The binder in this post covers a stretch of a plant Defective in cullin neddylation protein where helices meet an exposed loop. The surface is rich in acidic side chains, with a few basic and aromatic ones among them.

The target sequence: MIMVEGISRLCNDLQVDPEDIVMLVISWHMKAATMCEFSRQEFVGGLQSLGVDSLEKLREKIPSMRAELKDELQCFPDKFCEIYNFAFAWAKEKGQKSLALETAIGMWQLLFAEKQWPLIDHWCQFLQARHNKAISRDTWSQLLEFAKTIDPQLSNYDAEGAWPYLIDEFVEYLIENEIVQRRS

The starting design, a three-helix minibinder of 71 residues: SPEIEAREAELDDLVNRLADSRDRSLAAFVAAGGSVTEFYSLPDNFTLEDLQLLPRIKALRAEIKRRRRAQ

In silico complex, binder last:
Amino acid sequence: MIMVEGISRLCNDLQVDPEDIVMLVISWHMKAATMCEFSRQEFVGGLQSLGVDSLEKLREKIPSMRAELKDELQCFPDKFCEIYNFAFAWAKEKGQKSLALETAIGMWQLLFAEKQWPLIDHWCQFLQARHNKAISRDTWSQLLEFAKTIDPQLSNYDAEGAWPYLIDEFVEYLIENEIVQRRS
Amino acid sequence: SPEIEAREAELDDLVNRLADSRDRSLAAFVAAGGSVTEFYSLPDNFTLEDLQLLPRIKALRAEIKRRRRAQ
């Protein structure tokens, strides 16, 4: 049995881009603590979780892994939400409580590439322009909640609601830049 | 401001504690034969700790928002 020494070698064996969301999905099945490495126990556990016994069989599972993250009716499937929540700790530097901004933006772009949420690029631009700080777990979790529950035209957004201040600032950014119409 | 930063640190602690509690609940539910989809469709699967953390998190978000709007 060939020991996998890191994500890079696994990507080569699977013939996938290291930046592919499939690698995050596999890491979730492995319960990997970090994106840079995994133990033999994590790797074996991931294969068992996916119901495969070889790298060739794992590669054949790739299309189904992508499909499980999608909802053609614009819902956020529960597996997507679980993997989204997993990604924060996985991508964070060991010993840190927050996620570096550039890392958070990359992960958001990866996770939402297949979701067709129209505000994700605006959110990332907003953070770079107006916030430019590391991302807390609360910000990470509240963005998903916002994406799940608020219409992209903000028809059901309430500024007096329970949203964190940063979300309110994002909404004002969308209005100020005429990305979304002001509602009376 | 040091007061807003202290509240943000407390909020981060509570959010991480809630995340850990939810992970344990999901793991236990799956170990008992449940599915991930089923777990998230059952809103009565919150623990007592979850129910105590949620209003504290909401209150801290509101307090931080109030303090930032005052500046």

Every structure and binding change here comes from a computer model judging predicted interfaces, and nothing is measured. Each design makes replacements in the binder and is compared with the baseline, the best design so far.

What does S25A+V36E+T37E do? Ser25 and Val36 have no consistent target contact, and Thr37 only brushes the target's Asp78. The design is strongly disfavored by the calculation, and no reliable binding arrangement emerges. Added negative charge near the target's Asp78 and Glu82 may be responsible, though the three replacements cannot be separated.

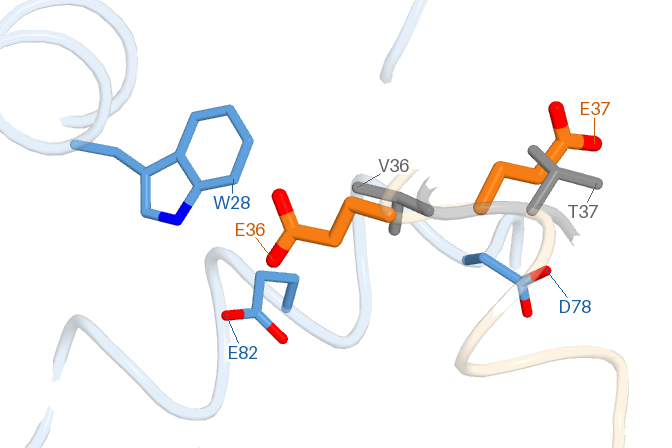
V36E and T37E laid onto the baseline pose near Trp28, Asp78 and Glu82, with old side chains gray, new ones orange and target residues blue. These views use one predicted model apiece and draw its polar contacts as dashes; the description keeps to bonds found in a majority of the models.

How does N16Y+A19E fare? Both original residues meet the target's Arg137, Asn16 through a hydrogen bond and Ala19 through packing. Predicted binding is far weaker, and the model cannot place the binder with confidence. Glutamate might seem a natural partner for arginine, but two larger side chains may crowd this spot.

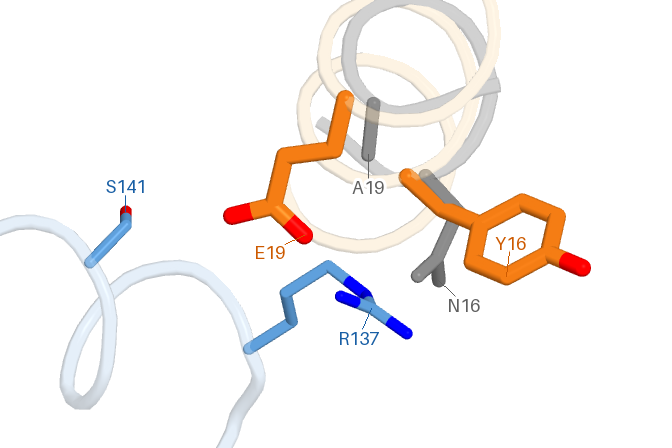
N16Y and A19E laid onto the baseline pose beside the target's Arg137 and Ser141.

What about L11Y+N16K? Leu11 rests against the target's Asp138, and Asn16 hydrogen-bonds to its neighbor Arg137. This pair is computed to be very unfavorable and yields no dependable pose. Lysine would bring positive charge next to the arginine, and tyrosine may be too bulky for the leucine's place.

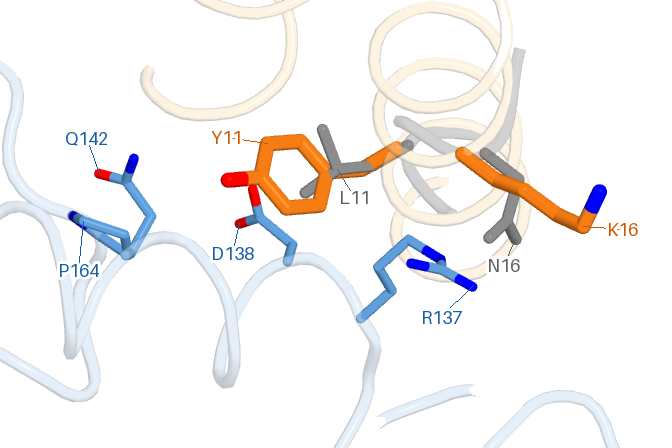
L11Y and N16K laid onto the baseline pose near the target's Arg137, Asp138, Gln142 and Pro164.

Next, what comes of D12M+L26Y+V36N? Asp12 grazes the target's Lys97, Ser136 and Arg137, Leu26 lies against the target's Glu82, and Val36 has no regular partner. The combination is predicted to impair binding severely. With no trustworthy complex to inspect, the cause stays open.

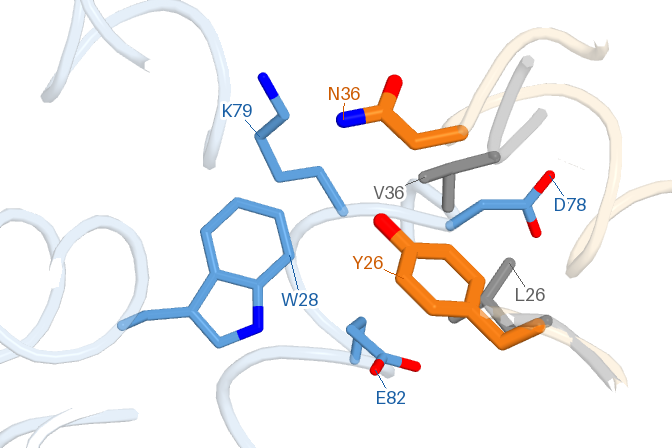
L26Y and V36N laid onto the baseline pose near the target's Trp28, Asp78, Lys79 and Glu82.

And D12N+L26Y? This alters the same light contact at Asp12 and the same packing of Leu26 against the target's Glu82, leaving Val36 alone. It too is heavily disfavored by the calculation, with no settled pose. Both designs introduce Tyr26 and remove a negative charge near the target's Lys97 and Arg137, so either change could explain the losses.

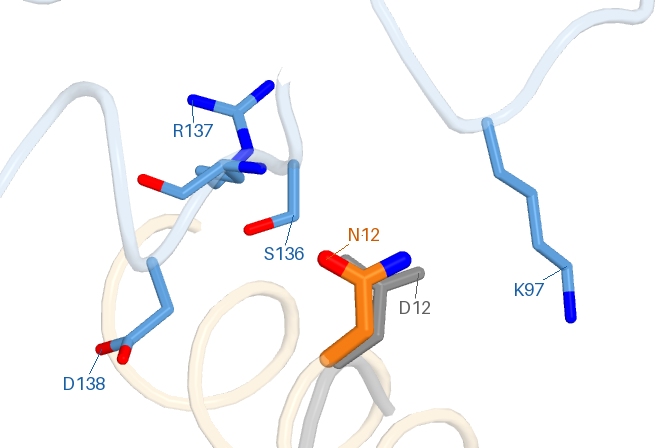
D12N laid onto the baseline pose beside the target's Lys97, Ser136, Arg137 and Asp138.

Where does T37E+A62I lead? Thr37 has only its glancing contact with the target's Asp78, and Ala62 has no lasting contact at all. The design is predicted to bind more tightly and becomes the baseline. Glu37 forms a salt bridge with the target's Lys79, while Ile62 packs against the target's Ala162. The binder's Arg61 also gains packing against that alanine and a hydrogen bond to its backbone.

Charge pairing and a closer fit on the loop could both contribute. T37E also appeared in the first design, so the same replacement can fare very differently in different company.

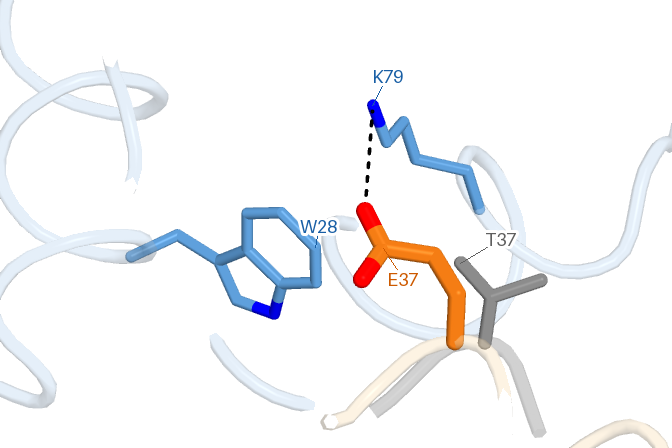
T37E near the target's Trp28 and Lys79, with the old binder laid onto the new pose.

How does the new baseline respond to L11Q+V15I+V36T? Leu11 sits against the target's Asp138, Val15 against Arg137 and Asp138, and Val36 now against the target's Trp28. The result is computed to be far less favorable, and the binder's placement becomes uncertain. Two nonpolar side chains turn polar and a third grows, any of which could spoil close packing.

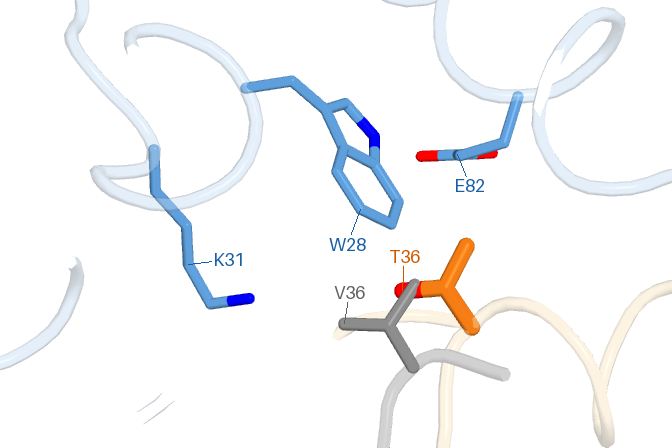
V36T near the target's Trp28, Lys31 and Glu82.

What is the effect of T47P? Thr47 lies in a binder loop and has no persistent contact with the target. The replacement is favored by the calculation and is carried forward. Pro47 makes no steady contact either, but the interface shifts elsewhere. The binder's Arg22 gains a salt bridge to the target's Glu82, and the binder's Leu26 and Ser35 settle against the target's Lys31 and Ser49. The binder's Tyr40 loses its hydrogen bond to Glu82.

Proline restricts the backbone, so it may help by shaping the loop and thereby positioning the helices.

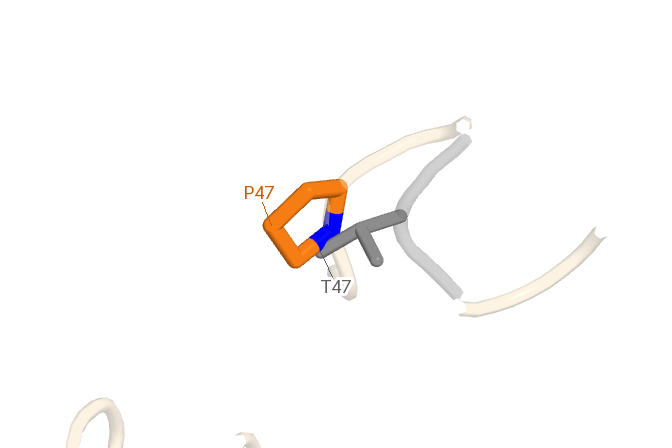
T47P, with no target residue close enough to be drawn.

What happens with V30W+E37M? Val30 has no regular target contact, while Glu37 pairs with the target's Lys79 and also lies near the like-charged Glu68 of the target. This design is predicted to bind much more weakly. Trp30 packs against the target's Lys31, Met37 hardly reaches Lys79, and the binder's Leu26 and Ser35 lose their packing. The missing salt bridge may matter, or the large tryptophan may push its neighbors away from the surface.

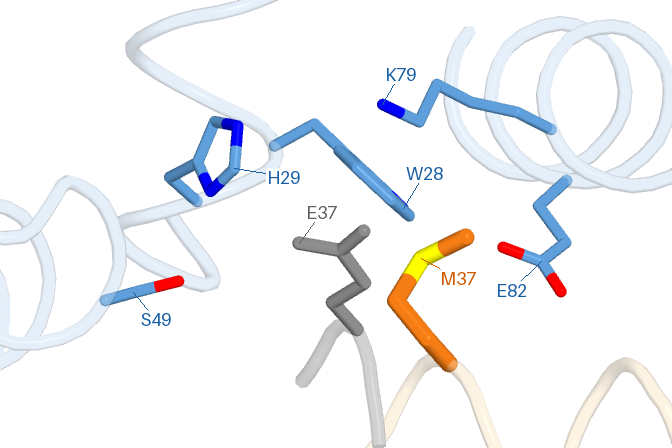
E37M among the target's Trp28, His29, Ser49, Lys79 and Glu82.

How does D12Q+R61K compare? Asp12 sits lightly by the target's Lys97, Ser136 and Arg137. Arg61 forms a salt bridge with the target's Asp138, hydrogen-bonds to Gln142 and the Ala162 backbone, and packs along the target loop through Pro164. The pair is predicted to impair binding sharply, leaving no convincing pose. Lysine keeps the charge but lacks arginine's broad, flat hydrogen-bonding group, which is a likely cost, although D12Q may share the blame.

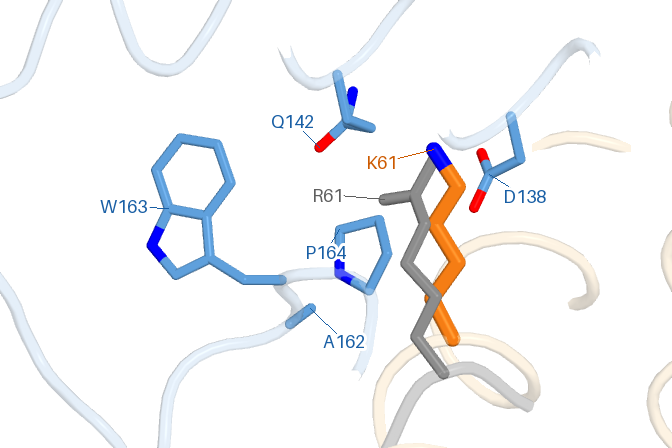
R61K laid onto the baseline pose by the target's Asp138, Gln142, Ala162, Trp163 and Pro164.

What of V15K+A19N? Val15 and Ala19 both lie against the target's Arg137, and Val15 also meets Asp138. The calculation disfavors this design by a wide margin and finds no clear docking position. Larger polar side chains probably fit poorly here, especially a lysine beside the arginine's positive charge.

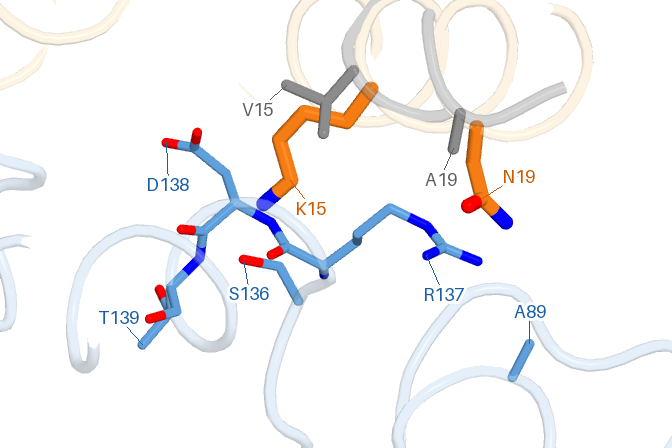
V15K and A19N laid onto the baseline pose near the target's Ser136, Arg137, Asp138 and Thr139.

What does N16D do on its own? Asn16 supplies a hydrogen bond to the target's Arg137. Predicted binding is essentially unchanged, so the baseline stays. Asp16 forms salt bridges with the target's Lys97 and Arg137, but the binder's Arg22 loses its salt bridge and Ser35 its packing. Aspartate matches asparagine in size and suits the basic neighbors, yet its gains may be offset by those losses.

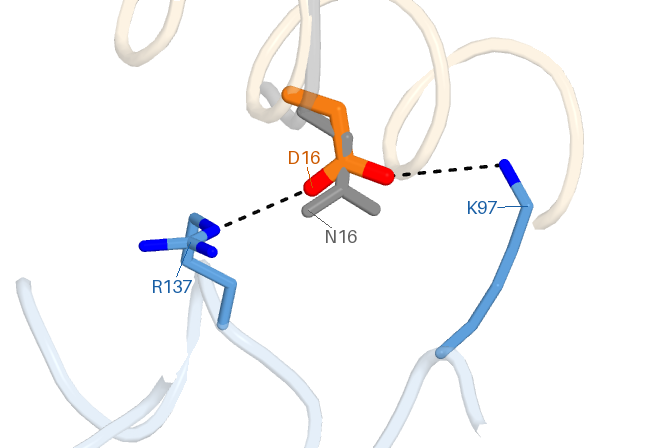
N16D beside the target's Lys97 and Arg137.

How does R22K+R61V+R69Y turn out? Arg22 pairs with the target's Glu82, and Arg61 holds its network around the target's Asp138, Gln142 and Ala162. Arg69 bridges to the target's Glu160 and Asp168 and hydrogen-bonds to the Ala159 backbone. The set is computed to be highly unfavorable, with no credible complex. Removing two positive charges from an acidic surface is a plausible cause, since neither valine nor tyrosine can form those salt bridges.

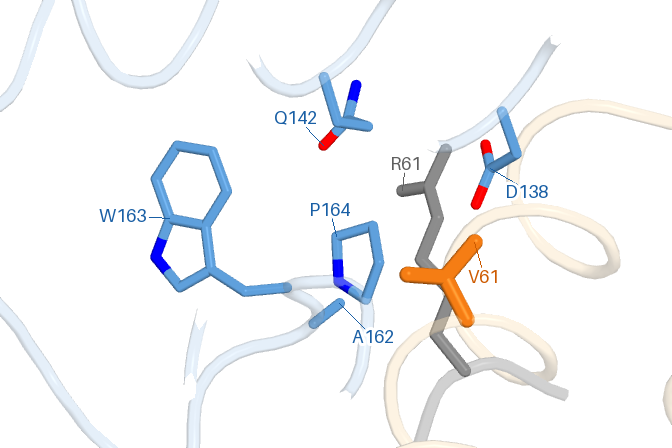
R61V laid onto the baseline pose by the target's Asp138, Gln142, Ala162, Trp163 and Pro164.

What follows from L11M+K65E? Leu11 leans on the target's Asp138. Lys65 hydrogen-bonds to the target's backbone at Ala159, Gly161 and Trp163 and forms a salt bridge with Asp168. The design is predicted to bind far more weakly, and its pose is unresolved. Glutamate cannot donate hydrogen bonds to backbone carbonyls and would repel Asp168, making K65E the likelier cause.

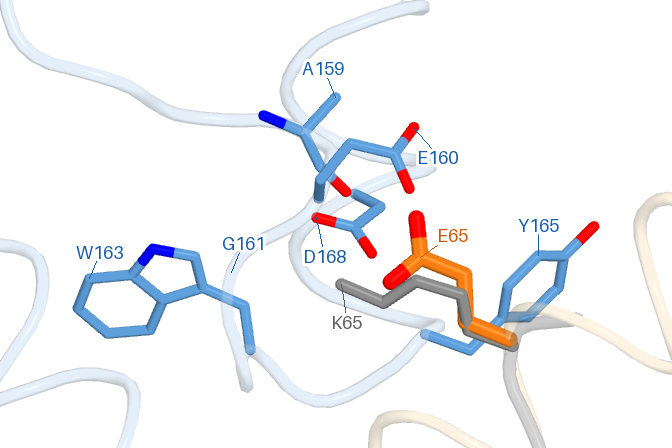
K65E laid onto the baseline pose at the target's Ala159, Glu160, Gly161, Trp163, Tyr165 and Asp168.

And L26Q+K65V? Leu26 rests on the target's Lys31, while Lys65 ties the same loop backbone to Asp168. This pair is strongly disfavored by the calculation and gives no reliable arrangement. Valine avoids charge repulsion but offers neither reach nor a side-chain hydrogen bond donor. Both Lys65 designs thus suggest that the lysine's own interactions matter, though each carries a second replacement.

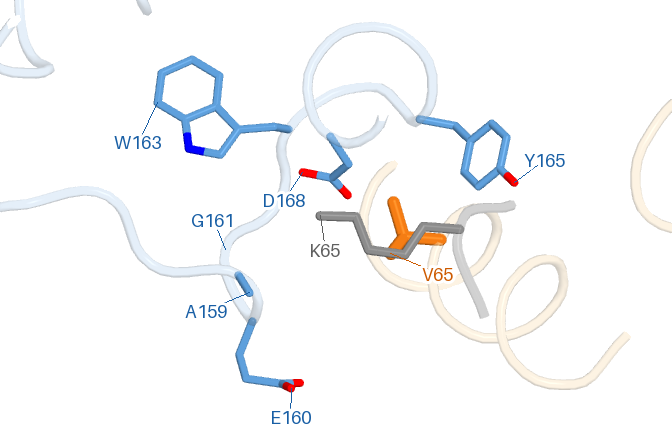
K65V at the target's Ala159, Glu160, Gly161, Trp163, Tyr165 and Asp168.

What does L26V+V36I+R68L bring? On the target, Leu26 contacts Lys31, Val36 contacts Trp28 and His29, and Arg68 lies against Tyr165. The combination is predicted to improve binding and becomes the baseline. Ile36 packs against the target's Trp28, Asp78 and Glu82, Leu68 keeps the contact with Tyr165, and Val26 just skims Glu82. The binder's Tyr40 regains its hydrogen bond to Glu82 and packs against Asp78.

The gain comes despite losing the Arg22 and Glu37 salt bridges and the Ser35 contact, and despite the binder's Asp23 approaching the like-charged Glu82. Better nonpolar packing may outweigh these costs, but no single replacement can take the credit.

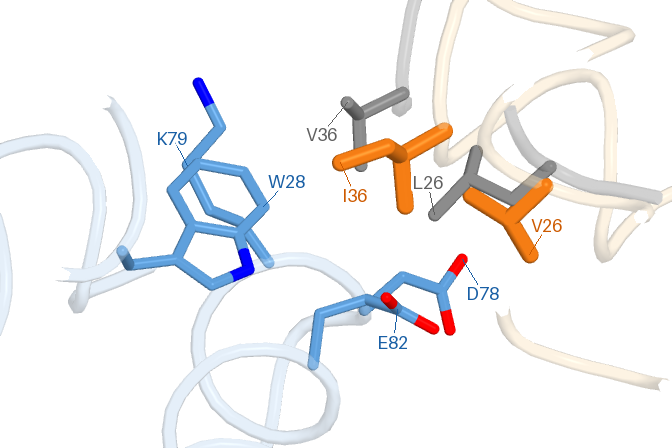
L26V and V36I near the target's Trp28, Asp78, Lys79 and Glu82, with the old binder laid onto the new pose.

That design is the best overall. It carries L26V+V36I+T37E+T47P+A62I+R68L, has a confidently modelled interface, and is predicted to bind far more tightly than the starting design.

The final sequence: SPEIEAREAELDDLVNRLADSRDRSVAAFVAAGGSIEEFYSLPDNFPLEDLQLLPRIKALRIEIKRRLRAQ

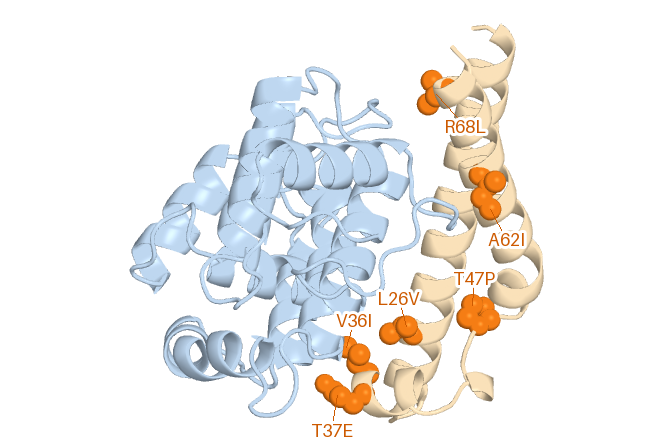
The final complex, with the target pale blue, the binder pale orange and side chains that differ from the start as orange spheres.

For this target, the predictions favor long, positively charged binder side chains at Arg61, Lys65 and Arg69, which reach the target's Asp138, Asp168 and loop backbone from Ala159 to Trp163. Beside them, nonpolar Ile62 and Leu68 suit the target's Ala162 and Tyr165. Around the target's Arg137 and Asp138, the preference is for the binder's modestly sized Leu11, Val15 and Ala19, with asparagine or aspartate at position 16. By the target's Trp28, Asp78 and Glu82, the favored binder has Ile36 for packing and Tyr40 for hydrogen bonding, and it keeps Pro47 in a loop away from the interface.

The calculations argue against stripping the basic side chains from positions 61, 65 and 69, crowding the target's Arg137, making position 36 polar, or placing large aromatics at 26 or 30. Most of these cautions come from combined replacements, so they are firmer about regions of the interface than about any one residue.